A nanobody on the helical face of an HPt domain

The binder covers a helical surface of an HPt domain-containing protein from Pseudomonadota, where nonpolar side chains lie among polar and charged ones. All structures and outcomes here are computed, so statements about binding describe the predicted quality of the interface and rest on no experiment.

Target sequence: MTHPVLDPRLGVECTYGDPVTWREALDLLYDLLPEYADNLSAALKAGDTVRMHSVAHGLSGASSYCGTVAVHASAKQLEALCLYENASALGEAVNTVLHNIGRLMHLRQSGLPAADGDPIY

Starting nanobody: EVQLLESGGGEVQPGGSLRLSCAASGFILSDFFSSWYRQAPGKQREWVSTIGFAGNTDYAESVKGRFTISRDNAKNTLYLQMSSLRAEDTAVYYCAKSYVYVDSDDDSEVDYWGQGTLVTVKP

The predicted pose of the binder on its target:
């Protein structure tokens, strides 16, 4: 059940074997993460499940080709829960996404791995 | 190593102003939620304010309109500008870092605390 924070080989595979495209996609995701985090938090506080779904959907899409497995998986789970769940289950799901965003942001401080690197948990 | 170091506390008259600072080292403040909490003598720690990854801010109702949280990313420093201070604002103020959004006295999700800085509003 533990997903990597970043799996570089998966990211390169998802960008058709092109490590330059992978790194560009990852950099774009990093630029978007702060707004995704703040928008999810605001939606949860407001009880705005429609907004929450929209933000989770966008994050799921933005993270789908980057090898950012933990963020992507938790965003997809949150997106699905927005369709079928009540507010208490959504709080835990949002916090999981936020925690994974924080882990991914912290990883950049340590230096991003090479395109052929092992998954980082 | 992670470190949060508060400063700027002191004694002030009612209606006065202070600016608290929290210098962070070992991590980038804007990669996390950052918060101020406070604890008055003999009372439970209470949430004051939070600033998010992109700079969105939130405040406890008791300080709304009087306190402003901000962050200087170039200096990796969190601030709390306090104005219209009252006796009930007397407390030790703590800077806090968290992976998730916090907006309540339940501080179980706080990852790291500063040492605190004392603010005393004279009667």
């Amino acid at each position: 059940m533990t997903h990597p924070v970043l799996d570089p080989r998966l990211g390169v595979e998802c960008t058709y074997g092109d490590p330059v495209t992978w790194r560009e996609a990852l950099d774009l995701l990093y630029d978007l993460l702060p707004e995704y985090a703040d928008n999810l938090s605001a939606a949860l506080k407001a009880g705005d499940t429609v907004r929450m779904h929209s933000v989770a959907h966008g994050l799921s899409g933005a993270s789908s080709y980057c090898g950012t497995v933990a963020v992507h998986a938790s965003a997809k789970q949150l997106e699905a829960l927005c369709l079928y769940e009540n507010a208490s289950a959504l709080g835990e799901a949002v916090n999981t996404v936020l925690h994974n965003i924080g882990r991914l942001m912290h990883l950049r401080q340590s230096g991003l791995p090479a395109a052929d690197g092992d998954p980082i948990y | 190593e992670v470190q949060l170091l508060e400063s700027g506390g002191g004694e002030v008259q009612p209606g006065g102003s202070l600016r608290l600072s929290c210098a962070a080292s070992g991590f980038i403040l804007s990669d996390f939620f950052s918060s101020w909490y406070r604890q008055a003598p003999g009372k439970q720690r209470e949430w004051v304010s939070t600033i998010g990854f992109a700079g969105n801010t939130d405040y406890a109702e008791s300080v709304k309109g009087r306190f402003t949280i901000s962050r200087d990313n170039a200096k990796n420093t969190l601030y709390l500008q306090m104005s219209s201070l009252r006796a009930e604002d007397t407390a030790v103020y703590y800077c806090a870092k968290s992976y998730v959004y916090v907006d309540s006295d339940d501080d179980s999700e706080v990852d790291y605390w500063g040492q605190g800085t004392l603010v005393t509003v004279k009667p």

Numbering runs sequentially along each chain and follows no antibody scheme. Each mutant is made from and compared with the reference, the best design so far. All mutations are in the binder.

What does Asp58Tyr do in CDR2? Predicted binding is weaker. Asp58 forms a salt bridge with target Lys45, and the mutant cannot be placed reliably. Tyrosine lacks the negative charge, which probably explains the loss, and Asp58 stays.

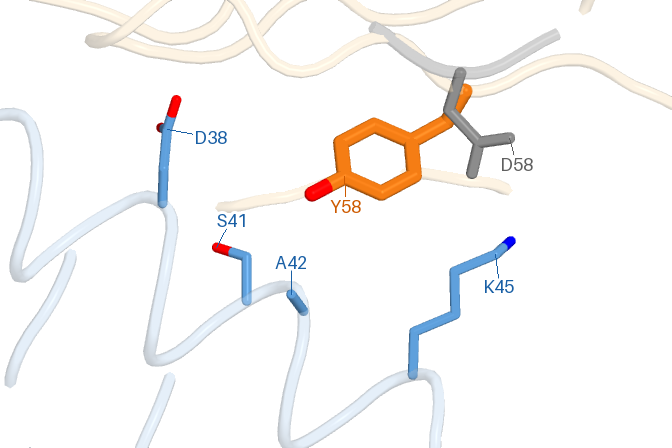
Asp58Tyr, with the old side chain in gray, the new one in orange, and target Asp38, Ser41, Ala42 and Lys45 in blue. The close-ups each come from a single predicted structure, whose polar contacts are dashed; only those that persist from model to model count as bonds in the text.

How does Ala54Ser fare in the same loop? Predicted affinity decreases sharply. Ala54 rests against target Pro34, Glu35 and Asp38, and its backbone hydrogen-bonds to Asp38. With serine, no dependable binding mode emerges, perhaps because the added hydroxyl would shed water without finding a partner.

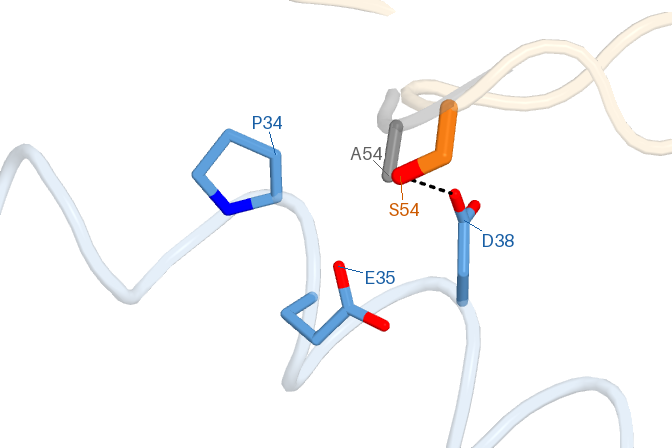
Ala54Ser beside target Pro34, Glu35 and Asp38.

What follows from Phe33Trp in CDR1? Predicted binding is much weaker. Phe33 makes a nonpolar contact with target Leu98, whereas the mutant's placement is uncertain. The larger indole ring may not fit the same space.

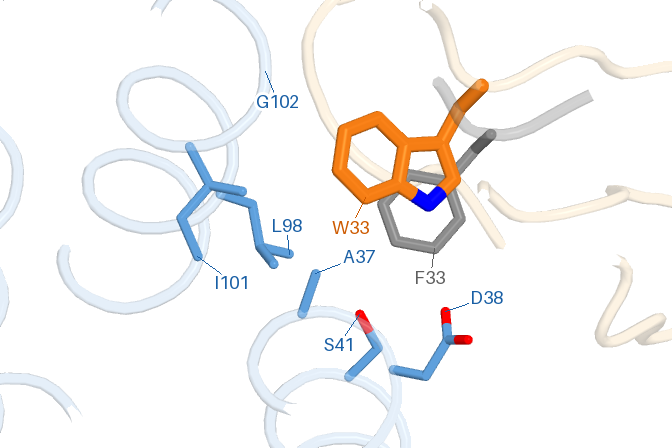
Phe33Trp near target Ala37, Ser41 and Leu98.

Does Asp103Glu in CDR3 make a difference? Yes, predicted affinity decreases. Asp103 only grazes target Lys45, and glutamate keeps the charge while adding one methylene. The mutant has no trustworthy pose, and so faint an original contact does not explain why.

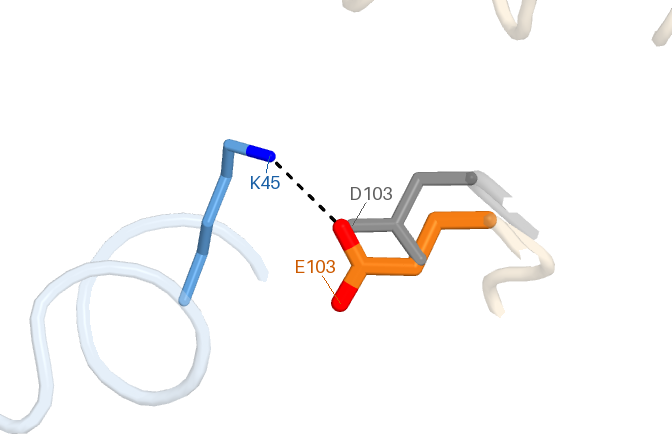
Asp103Glu beside target Lys45.

What is the effect of Ile28Thr in CDR1? Predicted binding is essentially unchanged. Ile28 brushes target Gln109, and threonine makes a hydrogen bond to it. That bond may merely replace one to water. The reference keeps isoleucine.

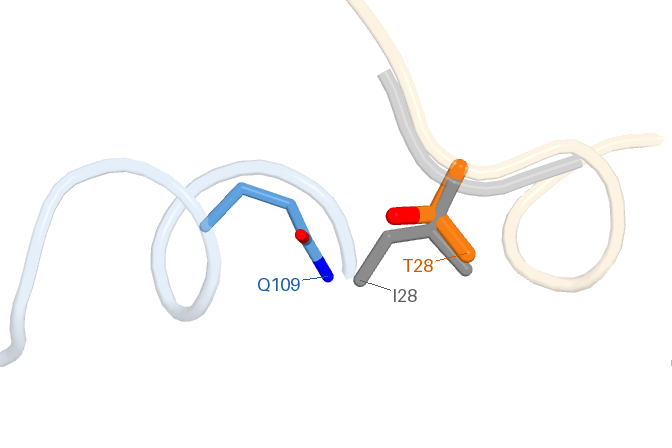
Ile28Thr beside target Gln109.

How does the design respond to Val100Arg in CDR3? Predicted binding is weaker. Val100 sits against target Asn95, Leu98 and His99, and the mutant finds no convincing position. A long, charged side chain seems a poor substitute for a compact nonpolar one here.

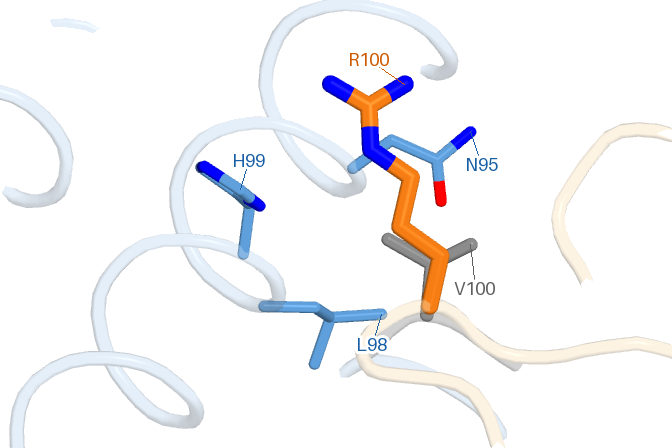
Val100Arg with target Asn95, Leu98 and His99.

What happens when Phe33Gln in CDR1 joins Gly55Ser in CDR2? Predicted affinity decreases. Gln33 only skims target Ser41 and Leu98, while Ser55 keeps the backbone hydrogen bond to target Asp38. Binder Ala54 loses its packing with target Asp38, and binder Asp103 gains a salt bridge to target Lys45. Lost nonpolar contact at 33 is a plausible cause, but the mutations cannot be separated. The starting design remains the reference.

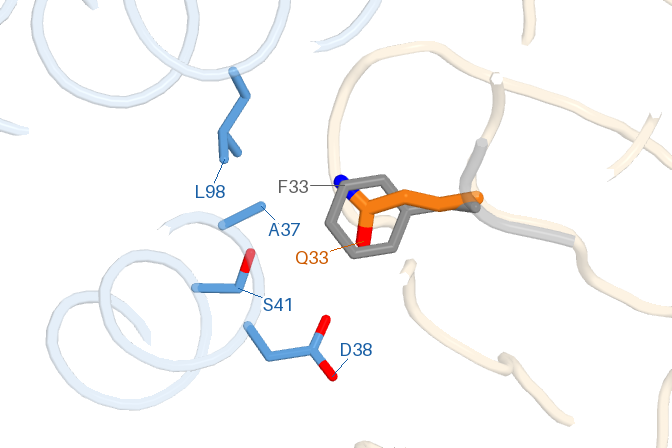
Phe33Gln with target Ala37, Asp38, Ser41 and Leu98.

What comes of pairing Asp31Thr in CDR1 with Ala54Leu? Predicted binding is stronger, and both mutations enter the reference. Thr31 keeps the contact with target Met105 but gives up a salt bridge to target Arg108. Leu54 leaves target Pro34 while holding Glu35 and Asp38, backbone bond included. Binder Phe33 shifts from target Leu98 to Ala37, binder Phe53 loses target Ile101 and Gly102, and binder Glu109 gains a hydrogen bond to target His99. This mutant alone cannot show which mutation helps.

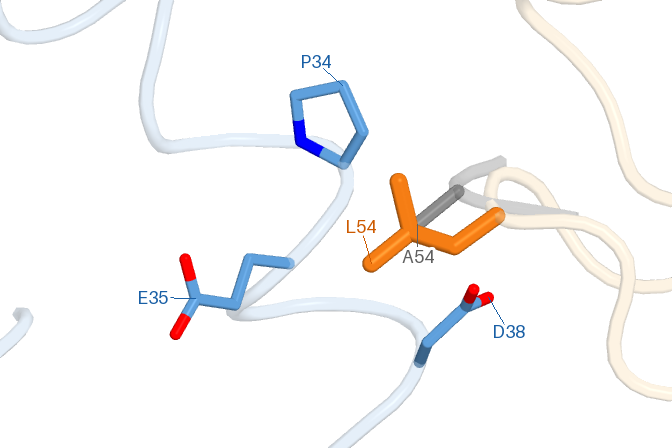
Ala54Leu beside target Pro34, Glu35 and Asp38.

How do Asn56Tyr in CDR2 and Tyr99Gln in CDR3 fare together? Predicted affinity decreases greatly. In the reference, Asn56 lightly touches target Asp38, and Tyr99 lies against target His99 and Gly102. The mutant's pose is unresolved. Extra bulk at 56, the missing ring at 99, or both could be responsible.

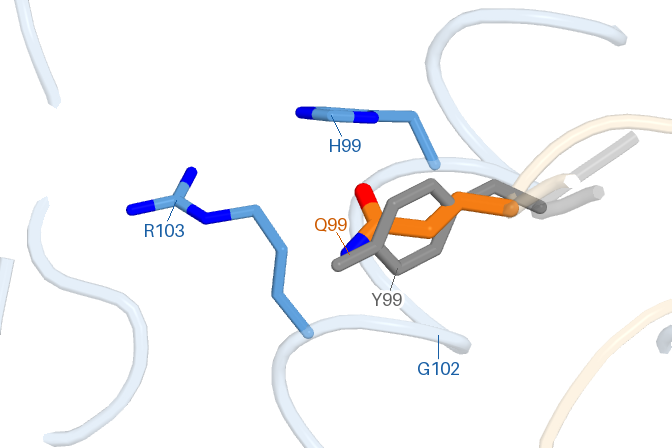
Tyr99Gln with target His99, Gly102 and Arg103.

What about Phe32Thr in CDR1 together with Leu54Asn? Predicted binding is far weaker, and the modelled complex is unreliable. Phe32 has no consistent target contact in this reference, while Leu54 meets target Glu35 and Asp38. A penalty for polarity at 54 would agree with the serine result, though Phe32 may also support its own loop.

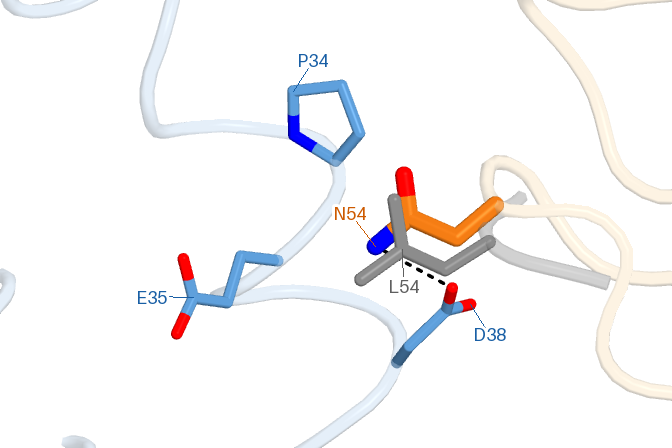
Leu54Asn beside target Pro34, Glu35 and Asp38.

What does Leu54Ala do with Thr31 in place? Predicted affinity decreases, so leucine is useful in this background and stays. Alanine regains target Pro34 and keeps the other contacts at 54, while binder Phe33 and Asn56 settle against target Leu98 and Asp38, respectively. However, binder Phe53 loses target Met105, and binder Glu109 loses its bond to target His99. Leucine may act by changing how neighboring residues sit.

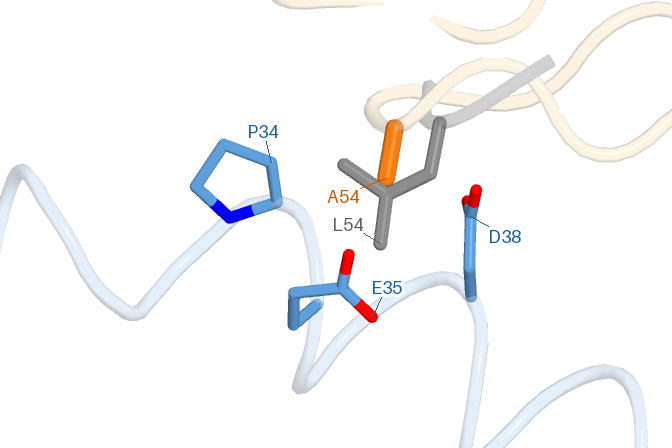
Leu54Ala beside target Pro34, Glu35 and Asp38.

How does Leu54Tyr compare with the reference? Predicted binding is much weaker. Leucine's contacts with target Glu35 and Asp38 give way to an uncertain pose. A rigid ring tipped with a hydroxyl may be too large or too polar for this site.

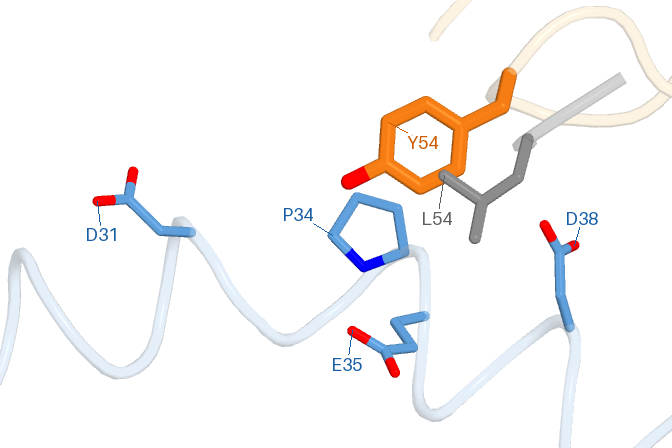
Leu54Tyr with target Asp31, Pro34, Glu35 and Asp38.

What results from Phe33Met with Gly55Leu? Predicted affinity decreases steeply, and no credible pose is found. In the reference, Phe33 leans on target Ala37, while Gly55 makes no lasting target contact. Flexible methionine may replace the ring poorly, or leucine may strain a turn that suits glycine.

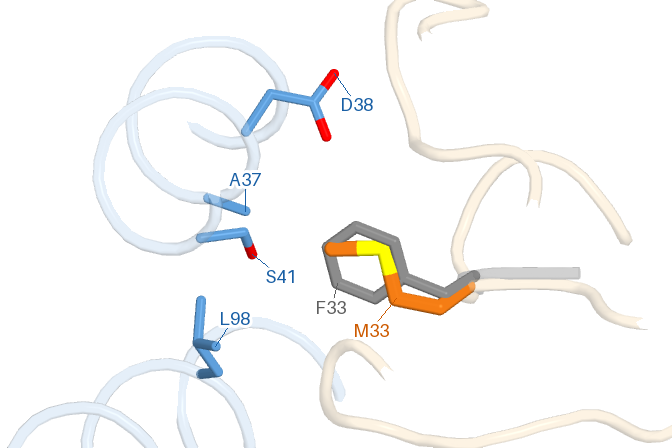
Phe33Met with target Ala37, Asp38, Ser41 and Leu98.

What does Phe53Leu do in CDR2? Predicted affinity increases, and Leu53 joins Thr31 and Leu54 in the reference. Phenylalanine lies against target Pro34, Ala37, Asp38 and Met105. Leucine retains Pro34, Met105 and the backbone bond to Asp38. Binder Leu54 now reaches target Pro34, while binder Glu109 loses its bond to target His99. The smaller side chain may let the loop seat more comfortably.

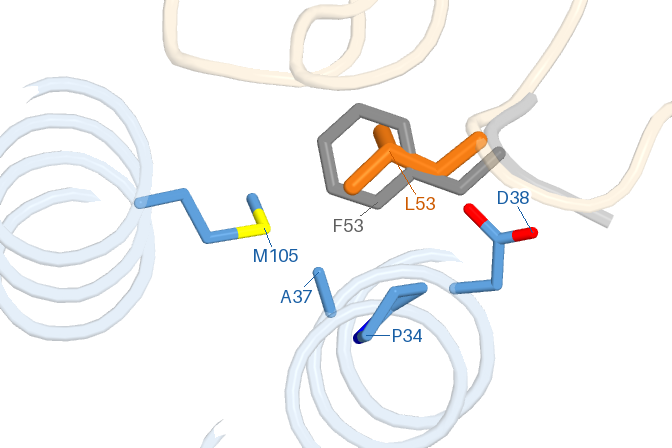
Phe53Leu with target Pro34, Ala37, Asp38 and Met105.

How does Phe27His in CDR1 combine with Tyr101Arg in CDR3? Predicted binding is far weaker. Phe27 scarcely reaches target His106 and Gln109, while Tyr101 rests on target Ser41. The mutant cannot be positioned with confidence. Arginine might be repelled by nearby target Lys45, but the mutation at 27 could also disturb CDR1.

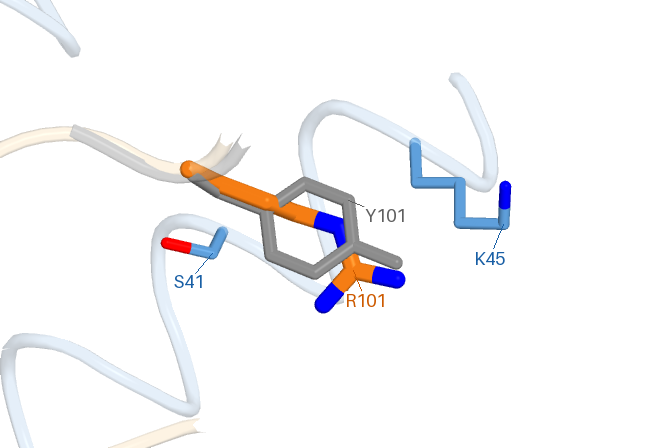
Tyr101Arg, laid onto the earlier design's pose, with target Ser41 and Lys45.

What is the effect of Tyr99Arg? Predicted affinity decreases sharply. Tyr99 covers target His99, Gly102 and Arg103, and the mutant lacks a dependable pose. Glycine leaves a flat patch on a helix that plausibly suits a ring, and arginine would also bring like charge toward target Arg103.

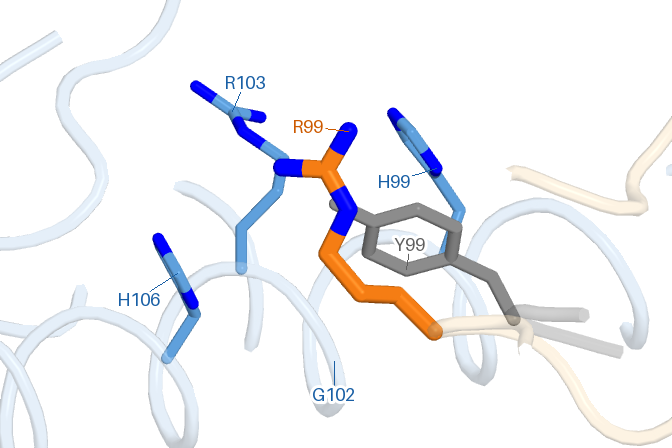
Tyr99Arg with target His99, Gly102, Arg103 and His106.

Does the isomer swap Leu53Ile matter? It does, for predicted binding is weaker. Isoleucine keeps target Pro34 and the backbone bond to Asp38 but loses Met105. Binder Phe33 leaves target Ala37, although binder Glu109 regains its bond to target His99. Branching next to the backbone may fit this loop less well, and Leu53 stays.

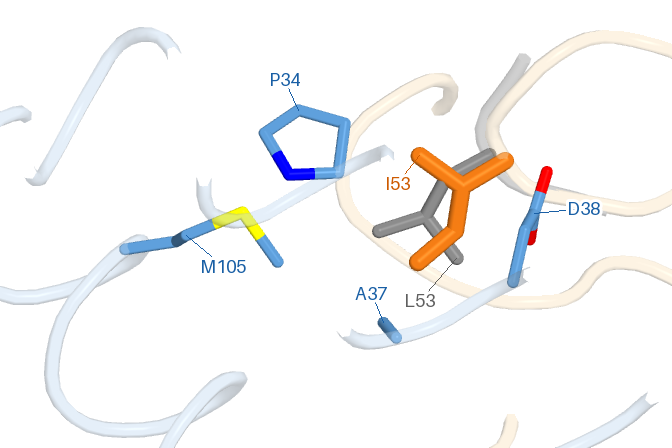
Leu53Ile with target Pro34, Ala37, Asp38 and Met105.

What does Leu54Ala do with Thr31 and Leu53 in place? Predicted binding is stronger, and this mutant becomes the reference. Alanine preserves leucine's contacts with target Pro34, Glu35 and Asp38. Binder Leu53 trades target Met105 for Ala37, binder Phe33 gains target Leu98, and the backbone of binder Gly55 bonds to target Asp38. The same mutation weakens predicted binding next to Phe53, which suggests that positions 53 and 54 set the loop's fit together.

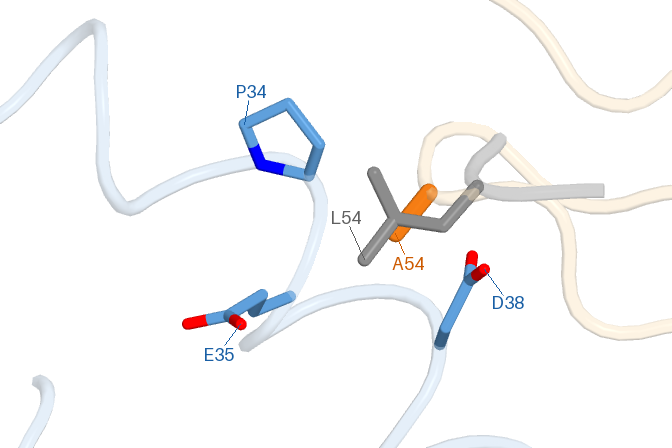
Leu54Ala with target Pro34, Glu35 and Asp38.

That reference is the best design overall. It differs from the start by Asp31Thr and Phe53Leu, its interface is modelled with confidence, and its predicted binding is much stronger.

Final nanobody: EVQLLESGGGEVQPGGSLRLSCAASGFILSTFFSSWYRQAPGKQREWVSTIGLAGNTDYAESVKGRFTISRDNAKNTLYLQMSSLRAEDTAVYYCAKSYVYVDSDDDSEVDYWGQGTLVTVKP

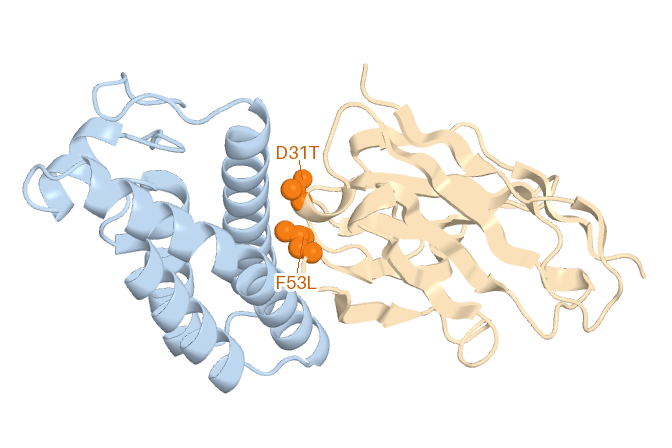
The whole final complex, with the target pale blue, the binder pale orange and the side chains that differ from the start as orange spheres.

Against this target, the predictions favor a CDR2 whose backbone, from 53 to 56, hydrogen-bonds to target Asp38. Leucine at 53 with alanine at 54 is the best pair tested near target Pro34, and the two are best chosen together. Binder Phe33 covers target Ala37, Ser41 and Leu98. In CDR3, the favored residues are aromatic Tyr99 over target His99 and Gly102, compact Val100 against target Asn95 and Leu98, and Tyr101 on target Ser41 and Lys45. Binder Asp58 and Asp103 pair with that lysine. Binder Ile28, Thr31 and Phe32 meet target Gln109, Met105 and His106, respectively, though the benefit of Thr31 alone is unestablished.

The predictions disfavor serine or tyrosine at binder position 54, isoleucine at 53, tryptophan at 33, arginine at 99 or 100, tyrosine at 58 and glutamate at 103. They point to closely fitted nonpolar and aromatic side chains along the helices, with short acidic ones facing target Lys45.